Mutating a minibinder against a TIGR00725 family protein

The target is a TIGR00725 family protein, or possibly one domain of it: MGLKNKRRIAIFGAGICDDEIYQLAYEVGRLLAPKAIVYTGGLGGVMEAASKGALEAGGLTVGILPGNRAQDANPYVLVPIITSMGEARNMILVKTAEVAIAISGSYGTLSEIALALKAWKPVIGLKTWPNIEGVTYVDTPEEAVAQAFEALKVTKEQI

The starting binder is: NDSAERRLDYIEISINVLEKFLDDGDEDFLEELDDAVDNLERRLDKIKDKIDKKTVDRLKRRLKKLKERIRKMMS

A model of the two together, with the target as the first chain:
């Protein structure tokens, strides 16, 4: 079955980022999409870059939006989910994800990392808040994707 | 590369993704996918005067087929 075989991977990251971080997020999305549905907060920056990479590689893209307008989603979100919860929607993103990849980011990303760790979700960190216990740190998009799929092999046996 | 070319690429890629997803037989997100097809039709309409007619007609047929598939799965 299609979605039952595709895993749910969230990308955490800021709504504004420089070109270097944008490229990293784009590559992560591109490498994930053949085998996973990419979830984000649906806005700009890292969220947009990962969505673009995933969509261009043929993957379904989901955005868990903070507001009440689907039009607020970046152009690469095929499935916008309207919540009207503002920043509180981040818990929906965390709970739906089987694995999260955090890319760069600021305090919003830090809070997503913390929520994911508290919910016992594997978190891979790429160019993000260093030295957080429980985060698996990598240096490249390829490593991030490899670690995410390794974590999925373990998590499919957990309740 | 101009704005119309990028918008056309988005539409074609999005149609490919939707076709593959429905080929897998998944019934999740059907209402959101129905809305996505409407959005793609609107996007195509906005650029149709800048794109050759044969391409526009081909994409319109693919979108119409997607809409019919989604609606059948929803009923």
């Amino acid at each position: 079955m299609g979605l039952k075989n595709k895993r749910r991977i969230a990308i955490f990251g800021a709504g504004i980022c420089d070109d270097e971080i944008y490229q990293l997020a784009y590559e992560v999305g591109r490498l994930l999409a053949p085998k996973a549905i990419v979830y984000t907060g649906g806005l700009g920056g890292v969220m947009e870059a990962a969505s673009k990479g995933a969509l261009e590689a043929g993957g379904l893209t989901v955005g868990i939006l903070p507001g009440n307008r689907a039009q607020d989603a970046n152009p690469y979100v095929l499935v916008p989910i309207i919540t009207s919860m503002g920043e509180a929607r981040n818990m929906i993103l965390v709970k739906t994800a089987e694995v999260a990849i955090a890319i760069s980011g600021s305090y919003g990303t830090l809070s997503e990392i913390a929520l994911a760790l508290k919910a016992w979700k594997p978190v891979i960190g790429l160019k993000t808040w260093p030295n957080i216990e429980g985060v698996t740190y990598v240096d490249t998009p390829e490593e991030a994707v490899a670690q995410a799929f390794e974590a999925l092999k373990v998590t499919k046996e957990q309740i | 590369n101009d704005s119309a070319e990028r918008r056309l690429d988005y539409i074609e890629i999005s149609i490919n993704v939707l076709e593959k997803f429905l080929d897998d037989g998944d019934e999740d997100f059907l209402e959101e996918l129905d809305d996505a097809v409407d959005n793609l039709e609107r996007r195509l309409d906005k650029i149709k005067d800048k794109i050759d007619k044969k391409t526009v007609d081909r994409l319109k047929r693919r979108l119409k087929k997607l809409k019919e598939r989604i609606r059948k799965m929803m009923s």

All structures and binding outcomes here are computed predictions, with nothing measured in an assay.

1. Q: Binder Val17, in the first helix, rests against the target's Gly58, Leu60 and Leu78, while Glu31, in the second, makes no lasting contact. Would V17I+E31D be a predicted gain or loss for binding? A: Neither, so the starting design remains the baseline. Ile17 also reaches the target's Leu55 and Gly59, and Asp31 stays out of contact. The site seems to accept an extra methyl group without rewarding it.

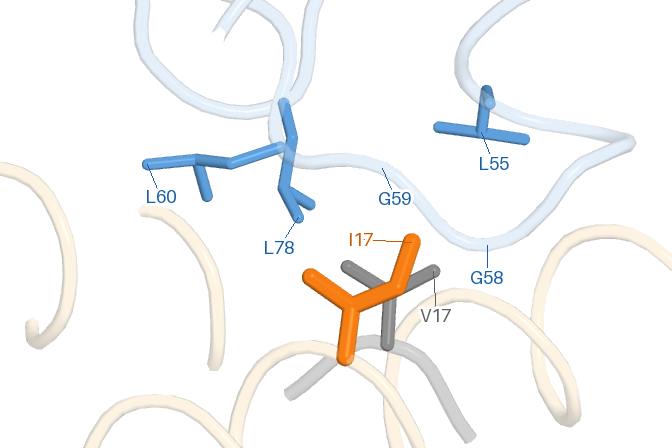
V17I beside the target's Leu55, Gly58, Gly59, Leu60 and Leu78, with the old side chain gray, the new one orange and target residues blue. Each close-up shows one of several predicted models, with close polar atoms joined by dashes; a bond that most other predictions lack is treated as absent in the text.

2. Q: In the binder's first helix, Ser14 grazes the target's Leu55 and Leu78, and Asp24 grazes its Lys6. Does S14G+D24Q lose or gain predicted affinity? A: It gains, and becomes the baseline. Gly14 keeps the same faint contacts, and Gln24 brushes the target's Met1, Gly2 and Leu3. The binder shifts: its Tyr10 hydrogen-bonds to the target's Glu56, its Phe29 meets target Ile37 and its Ala36 meets target Leu78, while its Val17 and Phe29 leave target Leu60. The new seating may explain the gain, though neither mutation can be singled out.

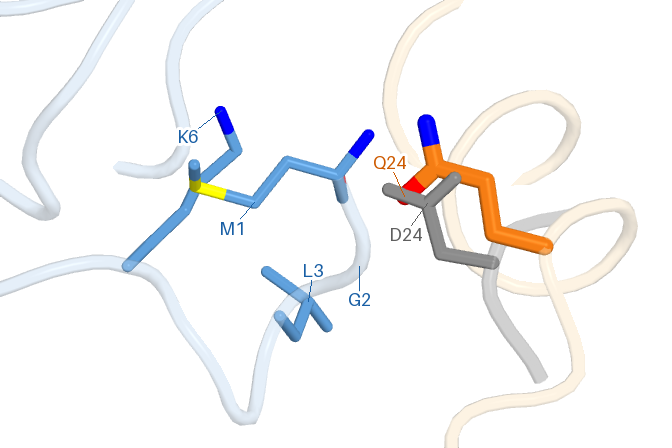
D24Q with the target's Met1, Gly2, Leu3 and Lys6.

3. Q: Binder Asn39, in the second helix, hydrogen-bonds to the backbone of the target's Val77 and Leu78 and leans on its Pro80. Is N39L predicted to bind worse than the baseline? A: No, better, and it is carried forward. Leu39 gives up those bonds to lie against the target's Ala70 and Pro80. Nearby contacts rearrange, with binder Asp35 also reaching that proline. Covering this nonpolar patch is probably worth more than the hydrogen bonds were.

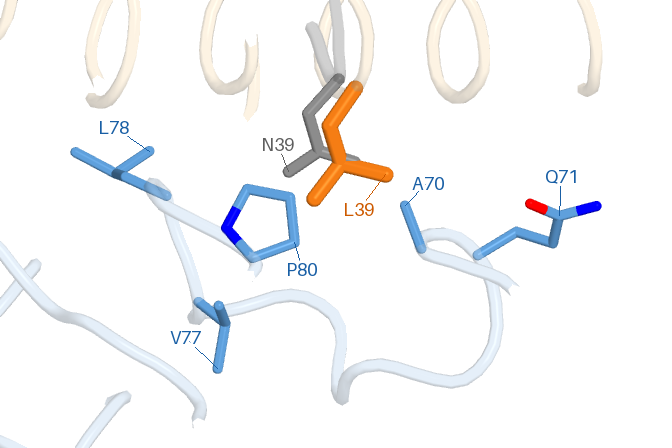
N39L with the target's Ala70, Val77, Leu78 and Pro80.

4. Q: Phe29, in the binder's loop between helices, sits against the target's Leu3, and binder Leu40 skims the target's Leu78. Assume F29I+L40G were introduced: is binding predicted to drop? A: Yes, sharply, so the baseline stays. Ile29 still touches the target's Leu3, while Gly40 has no stable contact. That small change hardly explains the drop, but glycine may loosen the second helix and leave a cavity where leucine was.

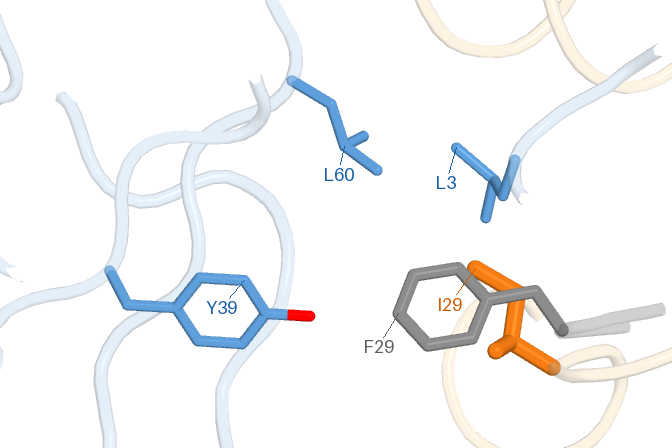
F29I with the target's Leu3, Tyr39 and Leu60.

5. Q: Binder Leu18 and Leu33 lightly touch the target's Leu60, binder Asp28 forms a salt bridge with target Lys4, and binder Ala36 sits against target Val79. Would L18N+D28G+L33P+A36R be a predicted gain or loss? A: A large loss, and it is discarded. No reliable binding position emerges. Any of the mutations could contribute: asparagine replaces a hydrophobic side chain, glycine removes the salt bridge, proline disrupts helices, and arginine brings bulk and charge to a nonpolar spot.

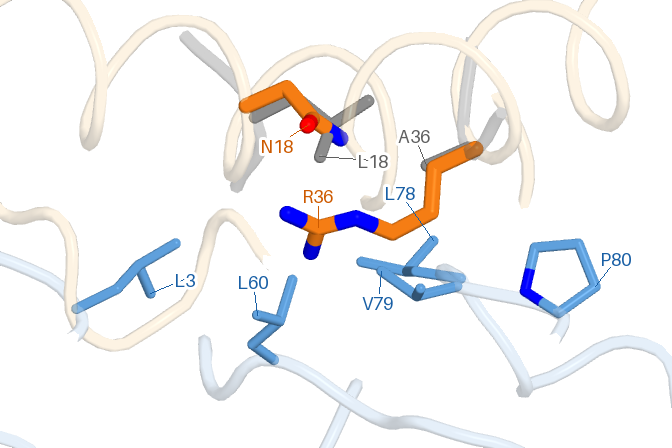
A36R and L18N, laid onto the baseline's pose, with the target's Leu3, Leu60, Leu78, Val79 and Pro80.

6. Q: Binder Tyr10, in the first helix, lies against the target's Leu55, Glu56 and Tyr76 and hydrogen-bonds to that glutamate. Does Y10K lose or gain predicted affinity? A: It loses heavily, and tyrosine stays. The binder can no longer be placed with confidence. Lysine could in principle pair with the glutamate, but a flexible, charged chain probably cannot replace a flat ring on this surface.

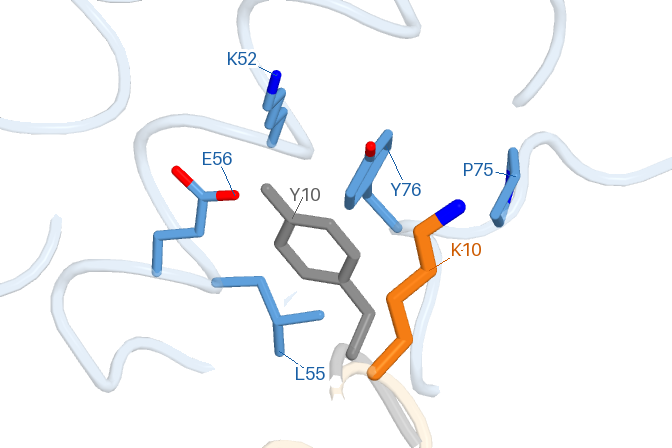
Y10K with the target's Lys52, Leu55, Glu56, Pro75 and Tyr76.

7. Q: The binder's loop residue Phe29 contacts the target's Leu3. Is F29Y predicted to bind worse than the baseline? A: No, they are comparable, and phenylalanine stays. Tyr29 makes the same contact, and its hydroxyl appears to find no partner on the target.

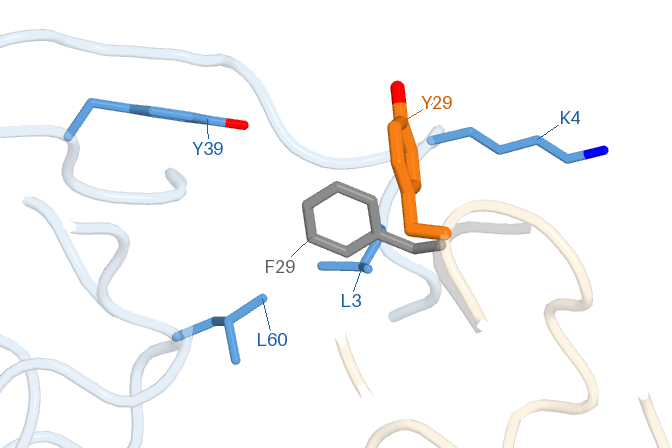
F29Y with the target's Leu3, Lys4, Tyr39 and Leu60.

8. Q: Binder Arg7 and Arg43 both lean on the target's Pro75, and Arg43 hydrogen-bonds to the backbone of target Asn74, Pro75 and Val77. Binder Leu18 grazes target Leu60, and binder Ala36 meets target Val79. With R7Q+L18T+A36L+R43N, is binding predicted to drop? A: Yes, steeply, and the baseline holds. The modelled complex has no dependable arrangement. Asparagine is likely too short to reach the backbone as Arg43 does, and Leu36 may crowd the interface, but these effects cannot be separated from the others.

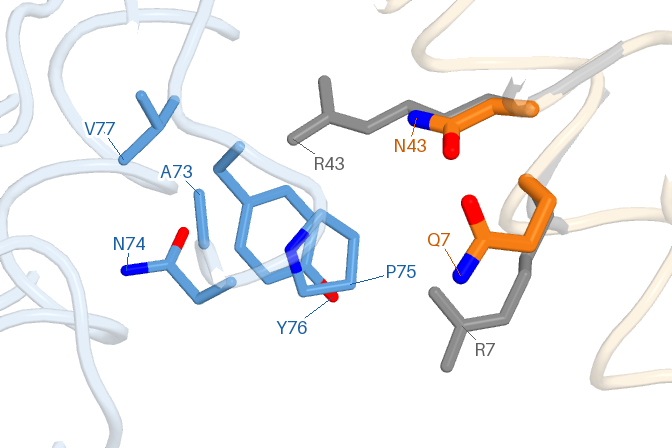
R43N and R7Q, laid onto the baseline's pose, with the target's Asn74, Pro75, Tyr76 and Val77.

9. Q: Binder Val17 nestles among the target's Gly58, Leu60 and Leu78, and binder Ala36 faces the target's Val79. Would V17A+A36L be a predicted gain or loss? A: A large loss, so neither is kept. The binder finds no convincing position. Alanine may underfill one site while leucine overfills the other, and either could be enough.

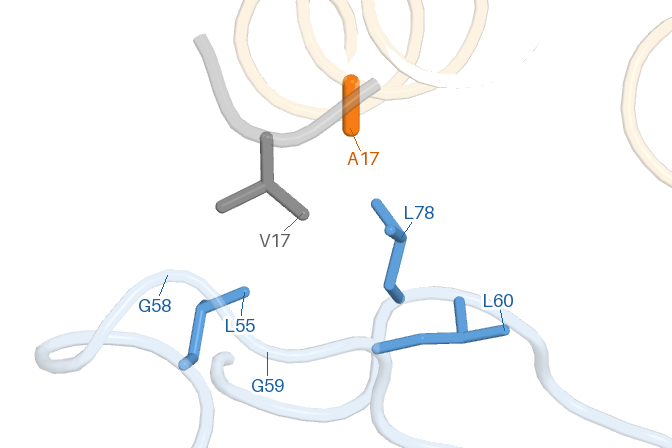
V17A with the target's Leu55, Gly58, Gly59, Leu60 and Leu78.

10. Q: In the binder's second helix, Glu32 lies along the target's Val79, and Leu39 covers its Ala70 and Pro80. Does E32D+L39K lose or gain predicted affinity? A: It loses a great deal and is set aside. How it would sit on the target is uncertain. Lysine puts a charge on the nonpolar patch that favored leucine, a likely penalty, and the shorter aspartate may also reach the valine less well.

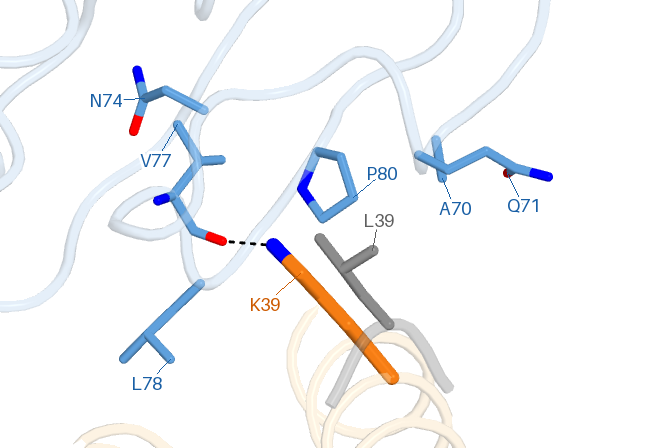
L39K with the target's Ala70, Gln71, Leu78 and Pro80.

11. Q: In the same helix, binder Leu33 only skims the target's Leu60, and binder Arg42 only skims its Gln71. Is L33F+R42W predicted to bind worse than the baseline? A: No, better, and both are carried forward. Phe33 settles against the target's Leu3 and Leu60, and Trp42 against its Gln71. Binder Leu18 and Ala36 gain target Leu78 and binder Phe29 gains target Ile37, though binder Val17 leaves target Leu60. The larger rings plausibly fill gaps, but their separate shares are unknown.

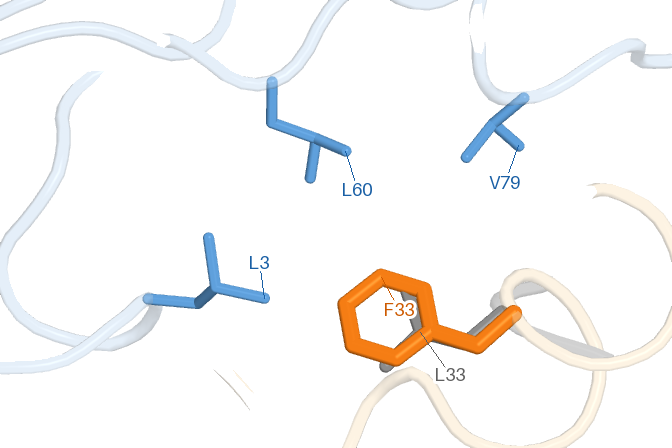
L33F with the target's Leu3, Leu60 and Val79.

12. Q: Binder Glu32 touches the target's Val79, and binder Arg43 bonds to the backbone of the target's Asn74, Pro75 and Val77. Assume E32Q+R43Q were introduced: is binding predicted to drop? A: Yes, by a wide margin, so the baseline stands. Gln32 keeps its contact, but Gln43 bonds only to the proline's backbone, and binder Phe29, Phe33 and Asp35 also lose contacts. Arginine is the likelier loss, since its broad guanidinium group can serve several backbone carbonyls at once.

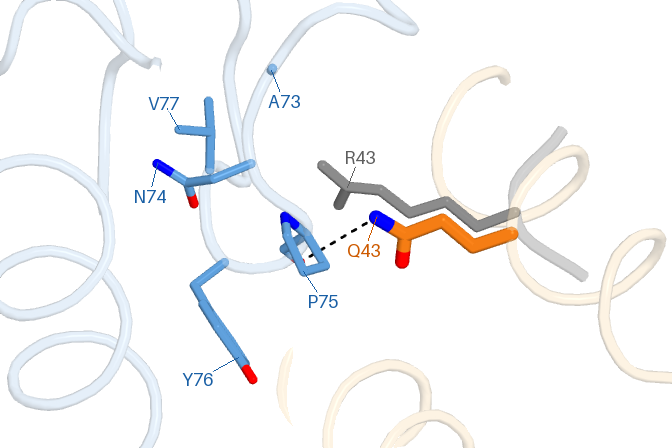
R43Q with the target's Asn74, Pro75, Tyr76 and Val77.

13. Q: Again, binder Glu32 meets the target's Val79, and binder Arg43 holds the backbone around the target's Pro75. Would E32F+R43T be a predicted gain or loss? A: A large loss, and it is rejected. Phe32 reaches the target's Ile81 as well as Val79, but Thr43 makes no lasting contact, and binder Tyr10 loses its bond to target Glu56. Extra hydrophobic contact apparently cannot replace the arginine, although the phenylalanine could carry a cost of its own.

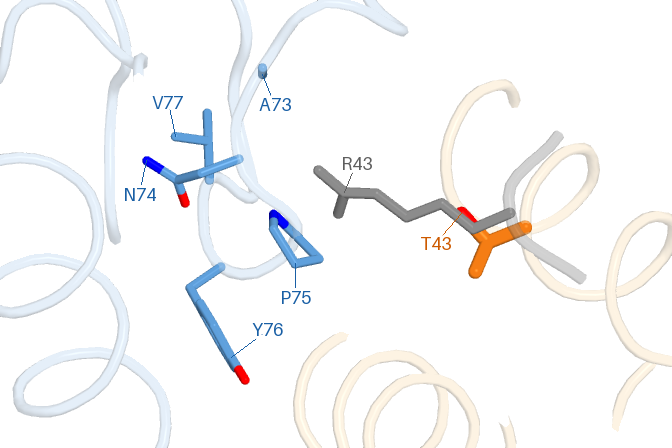
R43T with the target's Asn74, Pro75, Tyr76 and Val77.

14. Q: Binder Phe29 now rests against the target's Leu3, Ile37 and Leu60. Does F29M lose or gain predicted affinity? A: Neither, and the baseline is unchanged. Met29 keeps both leucines and lets go of the isoleucine, suggesting that a long hydrophobic chain serves here about as well as a ring.

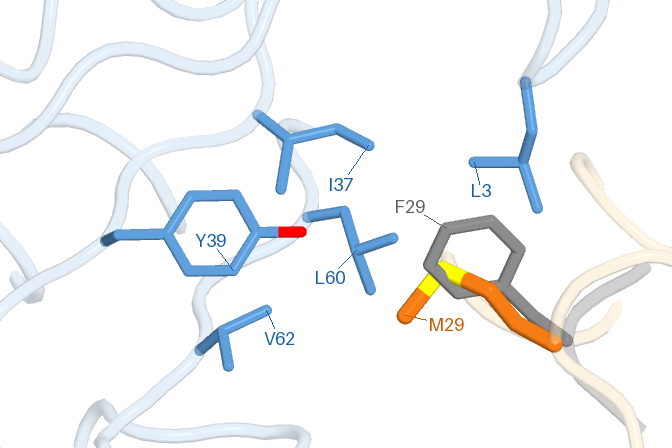
F29M with the target's Leu3, Ile37, Tyr39 and Leu60.

15. Q: Binder Asp34, in the second helix, has no persistent contact with the target. Is D34E predicted to bind worse than the baseline? A: No, they are comparable, and aspartate stays. Glu34 also remains clear of the target and has the same charge, so the interface probably sees little difference.

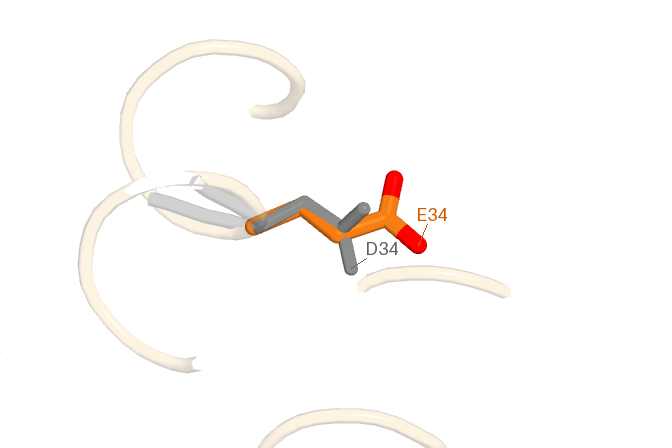
D34E, with no target residue close enough to be drawn.

16. Q: Asp26, in the binder's loop, touches the target's Gly2 and Leu3 and hydrogen-bonds to that leucine's backbone. With D26V, is binding predicted to drop? A: No, it stays about level, and the mutation is not kept. Val26 retains only nonpolar contact with the target's Leu3, while binder Phe29 leaves target Ile37 and binder Phe33 leaves target Leu3. The hydrogen bond therefore looks dispensable.

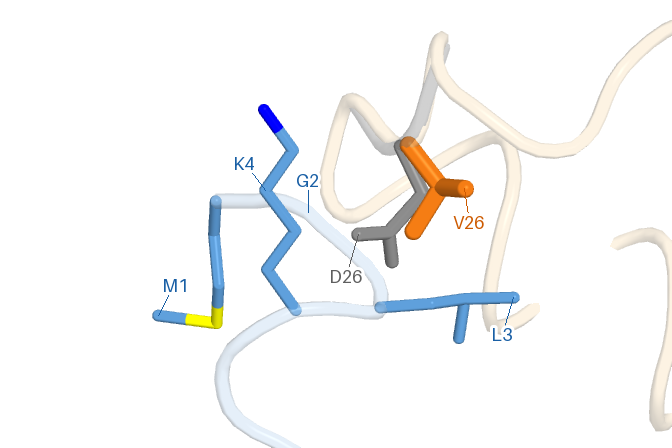
D26V with the target's Met1, Gly2, Leu3 and Lys4.

17. Q: Binder Tyr10 bonds to the target's Glu56 and lies against its Tyr76, while binder Asp26 contacts its Gly2 and Leu3. Would Y10H+D26T be a predicted gain or loss? A: Neither, so the baseline remains. His10 preserves tyrosine's contacts and adds the target's Leu55, Thr26 touches only target Leu3, and binder Arg7 gains target Pro75. Unlike lysine, histidine offers a ring that can hydrogen-bond, which may be what this site needs.

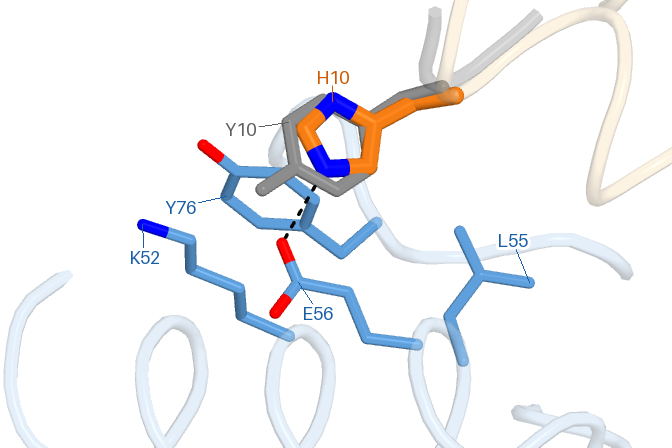
Y10H with the target's Lys52, Leu55, Glu56 and Tyr76.

18. Q: Binder Asp2, at the N-terminus, and Leu8, in the first helix, make no lasting target contact. Binder Ile13 touches the target's Leu55, and binder Phe29 its Leu3, Ile37 and Leu60. Does D2L+L8A+I13A+F29M lose or gain predicted affinity? A: It gains, and becomes the baseline. Leu2 reaches the target's Pro75 and Tyr76, Ala8 stays out of contact, Ala13 keeps target Leu55, and Met29 keeps target Leu3 and Leu60. Binder Val17 adds target Gly59 and Leu60. Since F29M alone was neutral, the new hydrophobic contact from Leu2 or a closer fit around Ala13 may be responsible.

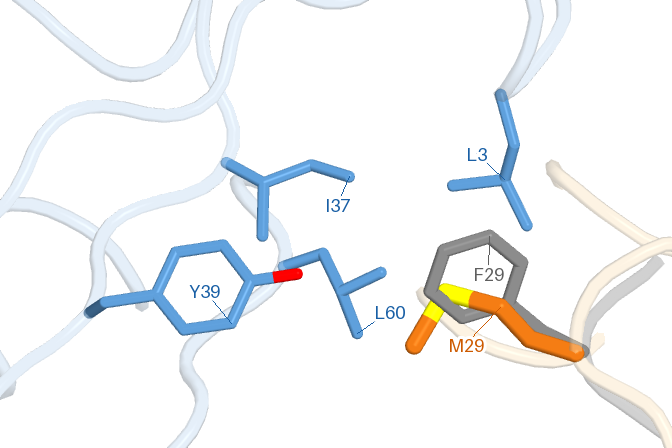
F29M with the target's Leu3, Ile37, Tyr39 and Leu60.

The best design combines D2L+L8A+I13A+S14G+D24Q+F29M+L33F+N39L+R42W. It has a confidently modelled interface and is predicted to bind far better than the start: NLSAERRADYIEAGINVLEKFLDQGDEDMLEEFDDAVDLLEWRLDKIKDKIDKKTVDRLKRRLKKLKERIRKMMS

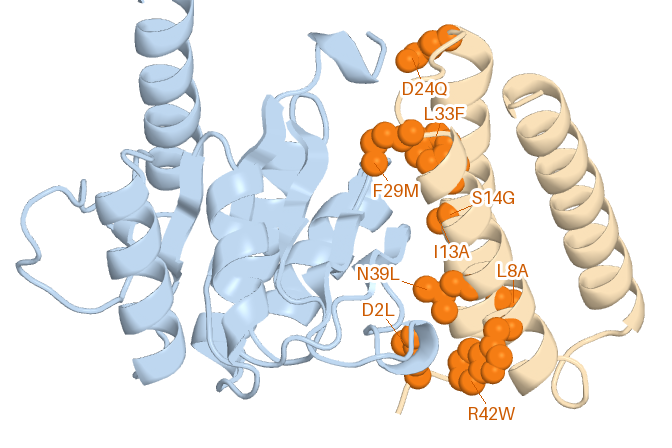
The final complex, with the target pale blue, the binder pale orange and side chains that differ from the start as orange spheres.

For this target, the predictions favor broad hydrophobic coverage with well-placed polar anchors. The clearest preferences are leucine at binder position 39, against the target's Ala70 and Pro80, and a hydrogen-bonding ring, tyrosine or histidine, at position 10, beside the target's Glu56. Arginine at 43, bonded to the target's backbone at Asn74, Pro75 and Val77, also looks important, though it was never changed alone.

Around the target's Leu3, Leu60, Leu78 and Val79, the predictions favor valine or isoleucine at binder position 17, a small alanine at 36, and phenylalanine, tyrosine or methionine at 29. Binder Phe33, Trp42 and Leu2 extend the coverage, each as part of a combined gain, while positions 26, 31 and 34 tolerated the substitutions tried.

The predictions argue directly against lysine at binder position 10. On evidence from combined mutations, they also discourage lysine at 39, shorter side chains at 17 or 43, bulk at 36, polar residues at 18, and proline at 33 or glycine at 40 in the second helix.